Engineer: The target is a DUF1905 domain-containing protein from the Terrabacteria group: MTGDALEVTGEVWYWRGPAPYHFVTVPMPQAEEIREIAAEVTYGWGMIPVSGRLGATEFTTSLWPKDGGYVVPLKDAVRRAEQIDLDDTVTVHLTIAPRDR

The starting antibody Fv, numbered sequentially along its heavy (HC) and light (LC) chains, is: VH: QVQLVESGPALVKPTQTLTLTCSFSGFSLGFLFMAVSWIRQPPGKALEWLALISYLDAKTYSSSLKTRLTISKDTSKSQVVLTMTNMDPVDTATYYCARAIYDLEYDTFLFDLWGRGTLVTVSS VL: QPVLTQPPSASGTPGQRVTISCSGSSSNIGSGVDSWYQQVPGTAPKLLIYGDNKRPSGVPDRFSGSKSATSASLAISGLQSEDEADYYCAALDRSLGDVVVFGGGTKLTVL

Co-folded model of the target and the binder:
């Protein structure tokens, strides 16, 4: 909603497990921008807390490091609300939302 | 098919350092959201969480025991090692390694697979 | 000392409903109790309930969970003799840097 907004467009893919889940990959140019500020905003396992919007649905999550970049987890409630399936192309609007200052 | 196996059992003397190896198969710490954790249980007592190491090499430790604990991994060998210094008879327990999965819906760890445990006895 | 409090014991007769409580404080458990584990004596624990009320494959639907900000409850309906076990709640304590906390455990006896 405010500040450091990012727009991520990509195809939905599925990690088959263990811990299966749906994701969208952050494109490398944007991932490089995120990596430049990552040390100031990361927590836990190097995750980057974000607030997001997909279509009409708002949510919170964290960007997760993978293969030198980041992935956006798509929670079940968000996918159901926006009727999103595997291989769909989606646009996710993200704002970096650092935890506990 | 998926399993974790703790080394041991072990008998250690007071003040010695315990080293436990968890060998696992059917998954990898190269996989997303995977971690391995150590939990112990003294005879007749409650579960006590000790440490966790994630696929990203992030490490967390029990706040009361953190100065005595070191956790590390070798992803290529599918092994996680716990070292606990200055062992005391009160540390006698069954030590479990367990797979932890980070649950993205609830932002927490779930221990969905456990080893059978290994008895560590610290002589009195 | 665990910071999640459970009654040390609970009991019921076959066919009854039993509940097991777990309580902590918001400063110690962050987002609340996240999981329940069953331990049959002599065996390793197993994951029983997680999240709001989710069951892994193989856990019967007579096991259910509920939670509020600082407490949780495990319910077992249609109690059976094989439910005699120790039960542990668990939570992630974010105030201590994302450490895991288990409750003290509840020994369930089926009379």

Analyst: Every structure and outcome here is computed rather than measured.

Engineer: The first mutant combines HC S54P in CDR-H2 with LC R94T in CDR-L3. The serine rests on target W45, and the arginine sits near the like-charged target R99.

Analyst: It comes out level with the start in the prediction, so neither replacement stays. Proline keeps the W45 contact, and threonine grazes R99. Any relief of repulsion may be offset by HC Y55 leaving target W45 and W64.

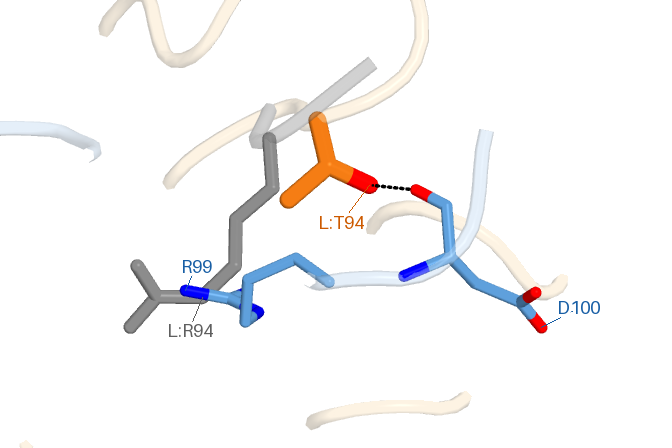
LC R94T near target R99 and D100, with the old side chain gray, the new orange and the target blue. Throughout, dashed lines are the polar contacts of just the one model drawn; the text counts only contacts that most of the models share.

Engineer: What about HC L32F and L56E? In CDR-H1, L32 touches target W15, F23 and K66; in CDR-H2, L56 touches target W45 and P65.

Analyst: This pair comes out ahead and becomes the current lead. The phenylalanine lies against target F23, W64, K66 and V71, plausibly filling that largely hydrophobic patch better. Glutamate keeps only P65. Their contributions cannot be separated.

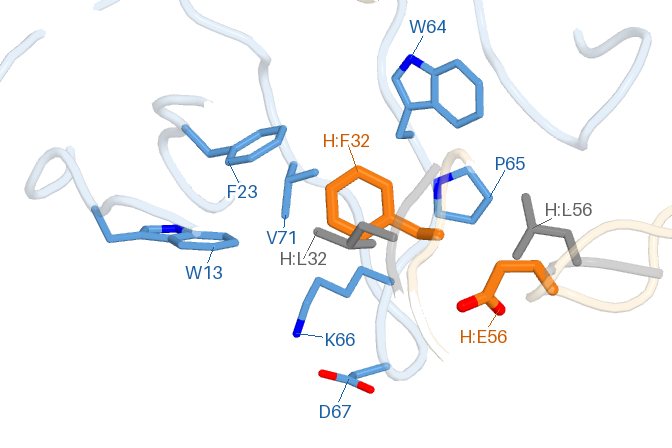
HC L32F and L56E with target F23, W64, P65, K66 and V71.

Engineer: Next are HC F32L, F33M and E105F, with LC D98Q. Both phenylalanines touch target F23 and W64. In CDR-H3, E105 hydrogen-bonds to target Y21 and the D76 backbone, while LC D98 pairs with target R99.

Analyst: The prediction puts it far behind. No reliable binding arrangement emerges, so contacts cannot explain the loss.

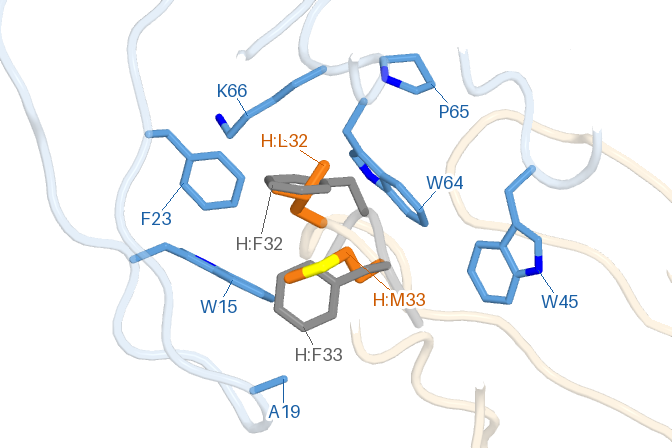
HC F32L and F33M with target W15, F23 and W64.

Engineer: And HC F33Y, Y55F, L104F and D107I? F33 and L104 share target F23 and W64, Y55 grazes target D67, and D107 forms a salt bridge with target K75.

Analyst: That also falls far behind. Y33 hydrogen-bonds to target W15 and the P18 backbone, F104 keeps leucine's partners, and F55 and I107 make no lasting contact. Losing the salt bridge is one plausible cost.

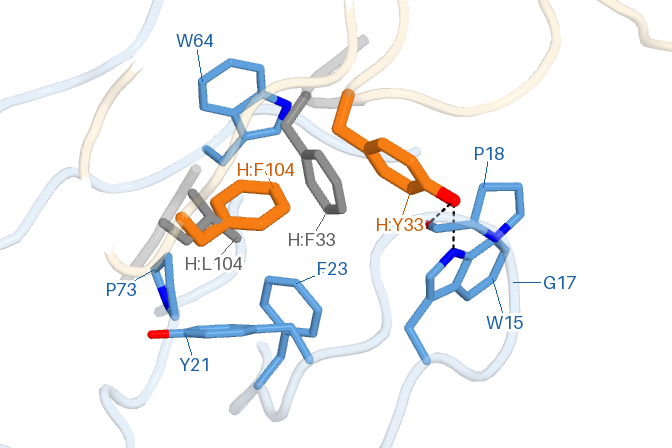
HC F33Y and L104F with target W15, P18, F23 and W64.

Engineer: Suppose LC R94T returns with HC T60D. R94 now lies against target R99, and T60, in CDR-H2, only brushes target G44.

Analyst: The mutant comes out ahead, and both replacements enter the current lead. D60 settles against G44 and hydrogen-bonds to the target W45 backbone; T94 meets target Y43. A carboxylate suits an exposed backbone amide, so that bond may help, though neither replacement is isolated.

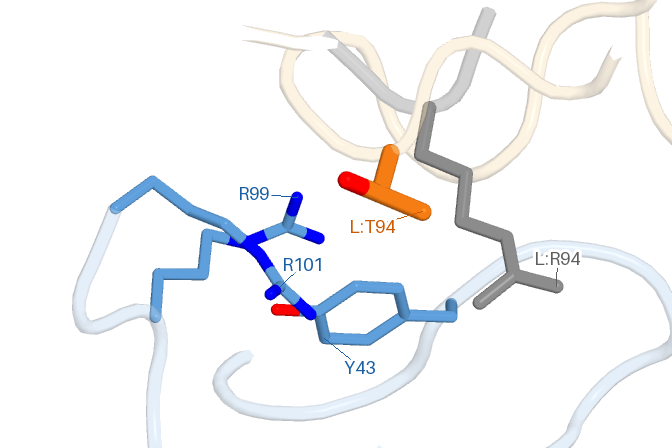
LC R94T with target Y43, R99 and R101.

Engineer: How do HC F33L and LC D98M fare? F33 touches target W15, A19 and W64; D98 now has no stable partner.

Analyst: They land far behind. Leucine loses A19, methionine reaches target M47, and HC E56 gives up contacts with target K66 and the D67 backbone. The added hydrophobic contact apparently cannot compensate.

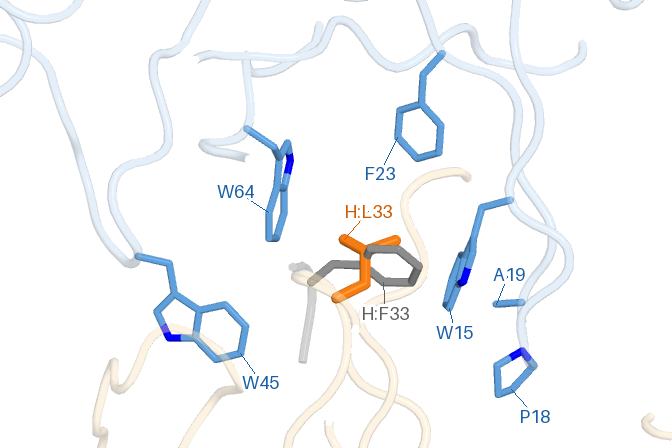
HC F33L with target W15, A19 and W64.

Engineer: Consider HC F31N, Y102L and E105L, plus LC T94I. F31 covers target W15 and P18; Y102, in CDR-H3, spans target W45, M47 and W64. E105 bonds to target Y21 and D76, and T94 touches Y43.

Analyst: This one trails by a wide margin. N31 scarcely reaches W15, L102 loses W64, and L105 cannot make glutamate's hydrogen bonds, although I94 adds target R99. Lost aromatic and polar contacts probably both matter.

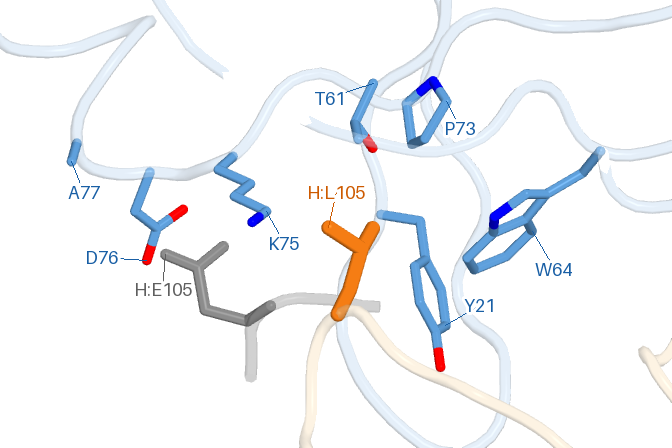
HC E105L with target Y21, P73, K75 and D76.

Engineer: What of HC Y102T and D107V, replacing the ring against target W45, M47 and W64 and the charge paired with target K75?

Analyst: The prediction leaves them far behind. Threonine retains only W64, and valine trades the salt bridge for target Y43. Threonine seems too short to span the patch, and HC E105 loses contacts too.

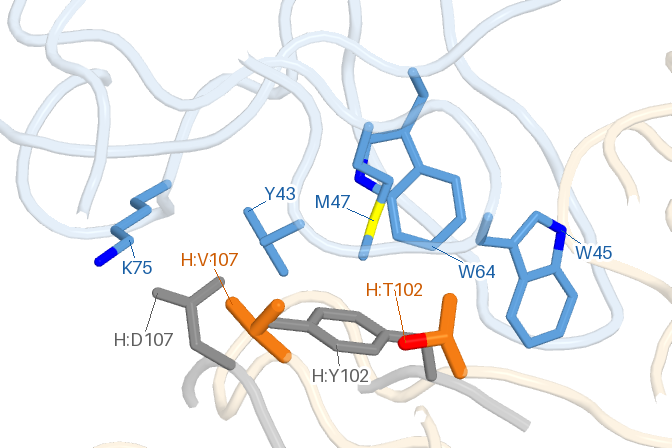
HC Y102T and D107V with target Y43, W45, M47, W64 and K75.

Engineer: Now HC L52F, where CDR-H2 leans on target W45, with LC D98L at the unengaged aspartate?

Analyst: It comes out behind. F52 still meets W45, and L98 lies along target Y43, G44, W45 and M47. However, HC D60 loses its backbone bond, so the added bulk may disturb this loop's fit.

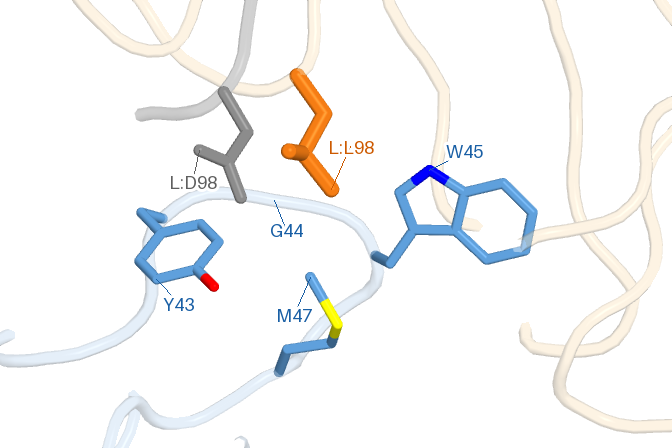
LC D98L with target Y43, G44, W45 and M47.

Engineer: Take HC F32T, F33M and D107T with LC G97S. The rings cover the patch around target W64, D107 pairs with target K75, and G97 touches nothing consistently.

Analyst: Here the mutant drops far behind. T32 keeps W64 and bonds to the target P65 backbone, M33 touches target F23 and W64, and T107 and S97 find no partner. Reduced packing, the missing salt bridge and lost HC E105 hydrogen bonds could all contribute.

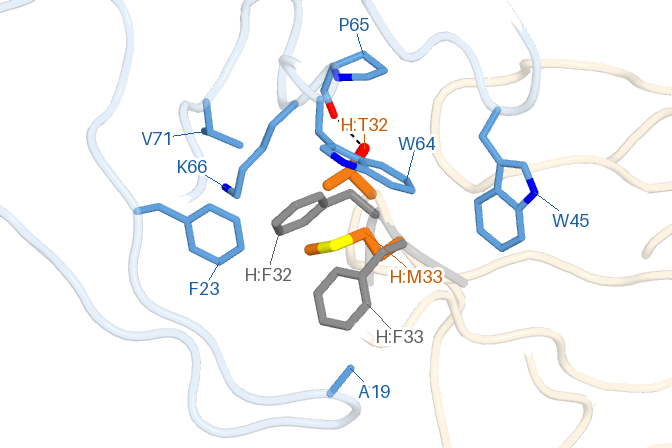
HC F32T and F33M with target F23, W64, P65 and V71.

Engineer: And HC F33N, Y102F and L104F with LC D98L? All three HC residues touch target W64, L104 also meets target Y21 and F23, and D98 is free.

Analyst: They finish behind the current lead. F104 adds target P73 and L98 again lines the target loop around G44, but N33 makes only glancing contact and F102 loses W45. Those losses may outweigh the gains.

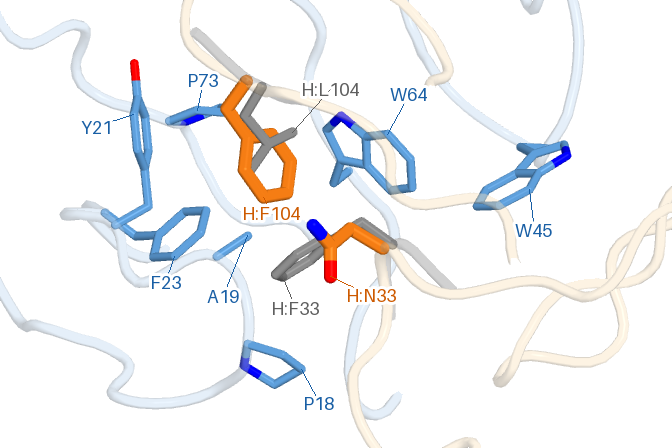
HC L104F and F33N with target A19, Y21, F23, W64 and P73.

Engineer: What happens with HC F31E and Y102E? One ring covers target W15 and P18, the other target W45, M47 and W64.

Analyst: The pair comes out far behind. E31 makes no persistent contact, and E102 keeps only W64. Charged groups are probably poor substitutes against these nonpolar surfaces.

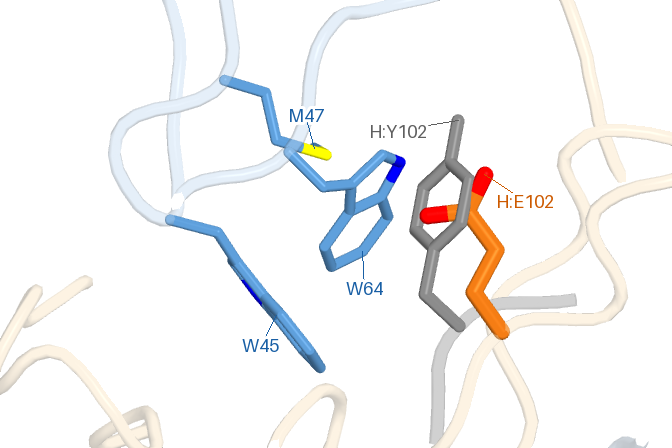
HC Y102E with target W45, M47 and W64.

Engineer: How about HC A35I and LC S95G? The CDR-H1 alanine touches target W45, and the serine skims target R99.

Analyst: Far behind is where the prediction places it. Isoleucine still touches W45, but HC A100 no longer does; glycine skims target D100 and R101. Crowding around W45 is possible, though the contacts hardly explain so large a loss.

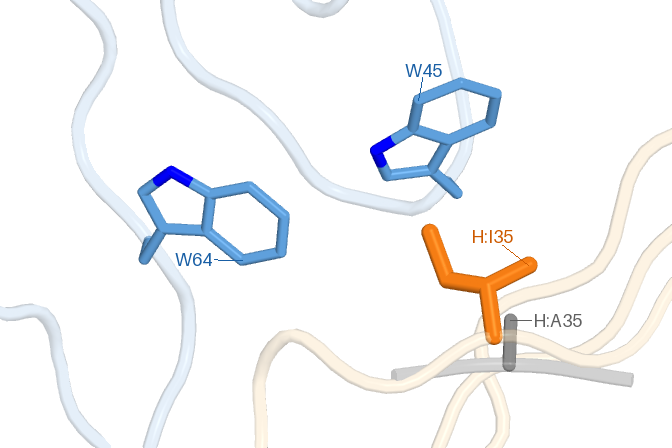
HC A35I with target W45 and W64.

Engineer: Then HC A58N, at another CDR-H2 contact with target W45, alongside LC D98L at the free aspartate?

Analyst: It falls behind. N58 keeps W45 and L98 gains target Y43 and G44, which offers no clear explanation. Every mutant carrying D98L has trailed, making that replacement suspect.

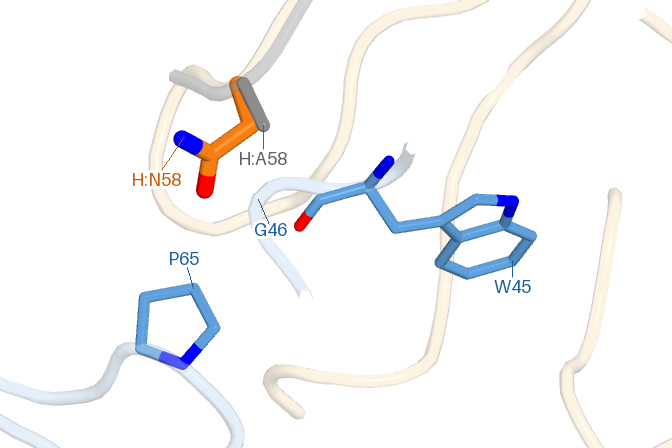
HC A58N with target W45, G46 and P65.

Engineer: What about HC F33N, A58N and L104F with LC L92D? F33 touches target W15, A19 and W64; A58 touches W45; L104 touches Y21, F23 and W64. L92, in CDR-L3, has no regular partner.

Analyst: This combination comes out ahead and becomes the current lead. D92 forms a salt bridge with target R99, N33 hydrogen-bonds to the target P18 backbone, N58 adds target G46, and F104 extends to target W15 and P73. All three HC replacements appear in trailing mutants, so the new charge pair or the combination may be responsible.

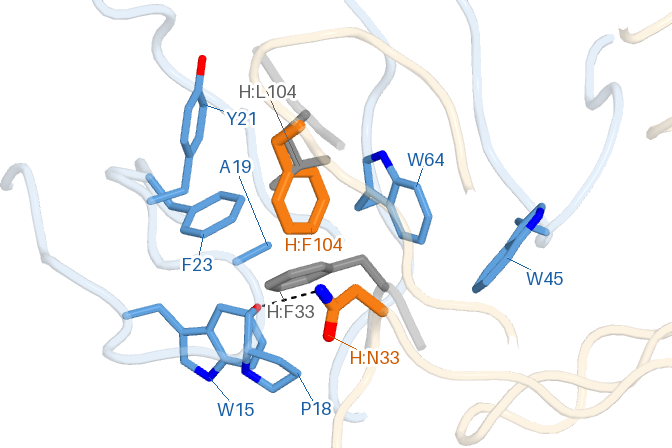
HC L104F and F33N with target W15, P18, Y21, F23 and W64.

Engineer: And HC E56R, D60T and Y102L with LC T94W? E56 and D60 bond to the target backbone at D67 and W45, Y102 spans target W45, M47 and W64, and T94 touches target R99.

Analyst: It ends up far behind. Both backbone bonds disappear and L102 loses W45, which likely outweighs the new tryptophan's spread across target R99, D100 and R101.

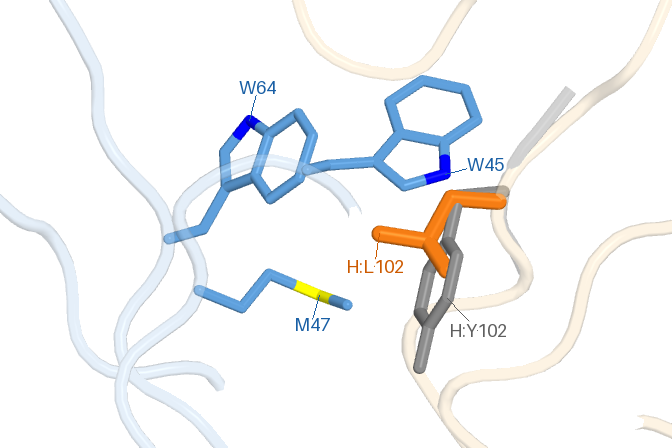
HC Y102L with target W45, M47 and W64.

Engineer: Which design is best overall, and what does this target want?

Analyst: The current lead, with HC L32F, F33N, L56E, A58N, T60D and L104F plus LC L92D and R94T, comes out far ahead of the start, with a confidently predicted interface: VH: QVQLVESGPALVKPTQTLTLTCSFSGFSLGFFNMAVSWIRQPPGKALEWLALISYEDNKDYSSSLKTRLTISKDTSKSQVVLTMTNMDPVDTATYYCARAIYDFEYDTFLFDLWGRGTLVTVSS VL: QPVLTQPPSASGTPGQRVTISCSGSSSNIGSGVDSWYQQVPGTAPKLLIYGDNKRPSGVPDRFSGSKSATSASLAISGLQSEDEADYYCAADDTSLGDVVVFGGGTKLTVL

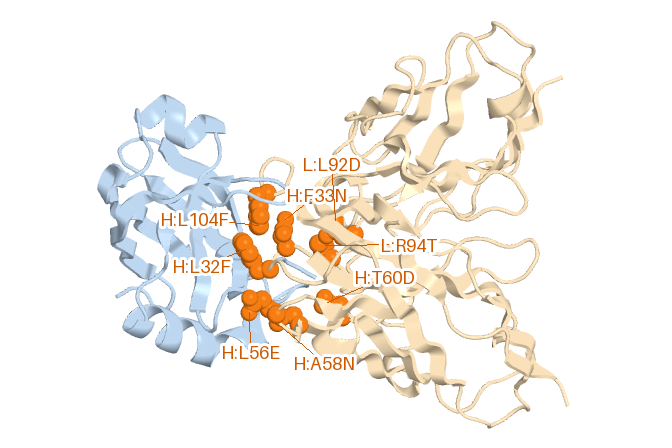
The final complex, with the target pale blue, the binder pale orange and changed side chains as orange spheres.

The predictions favor aromatic rings at HC 31, 32, 102 and 104, covering target W15, P18, F23, M47 and W64. Target W45 sits among HC A35, L52, S54, N58, A100, Y102 and F109. Polar partners complete the interface: HC N33, E56, D60 and E105 bond to the target backbone, while HC D107 and LC D92 pair with target K75 and R99.

They disfavor mutants that remove the ring at HC 102, strip the acid from HC 105 or 107, enlarge HC 35 or 52, or put a hydrophobic residue at LC 98. Because replacements always come in groups, these preferences remain inferences.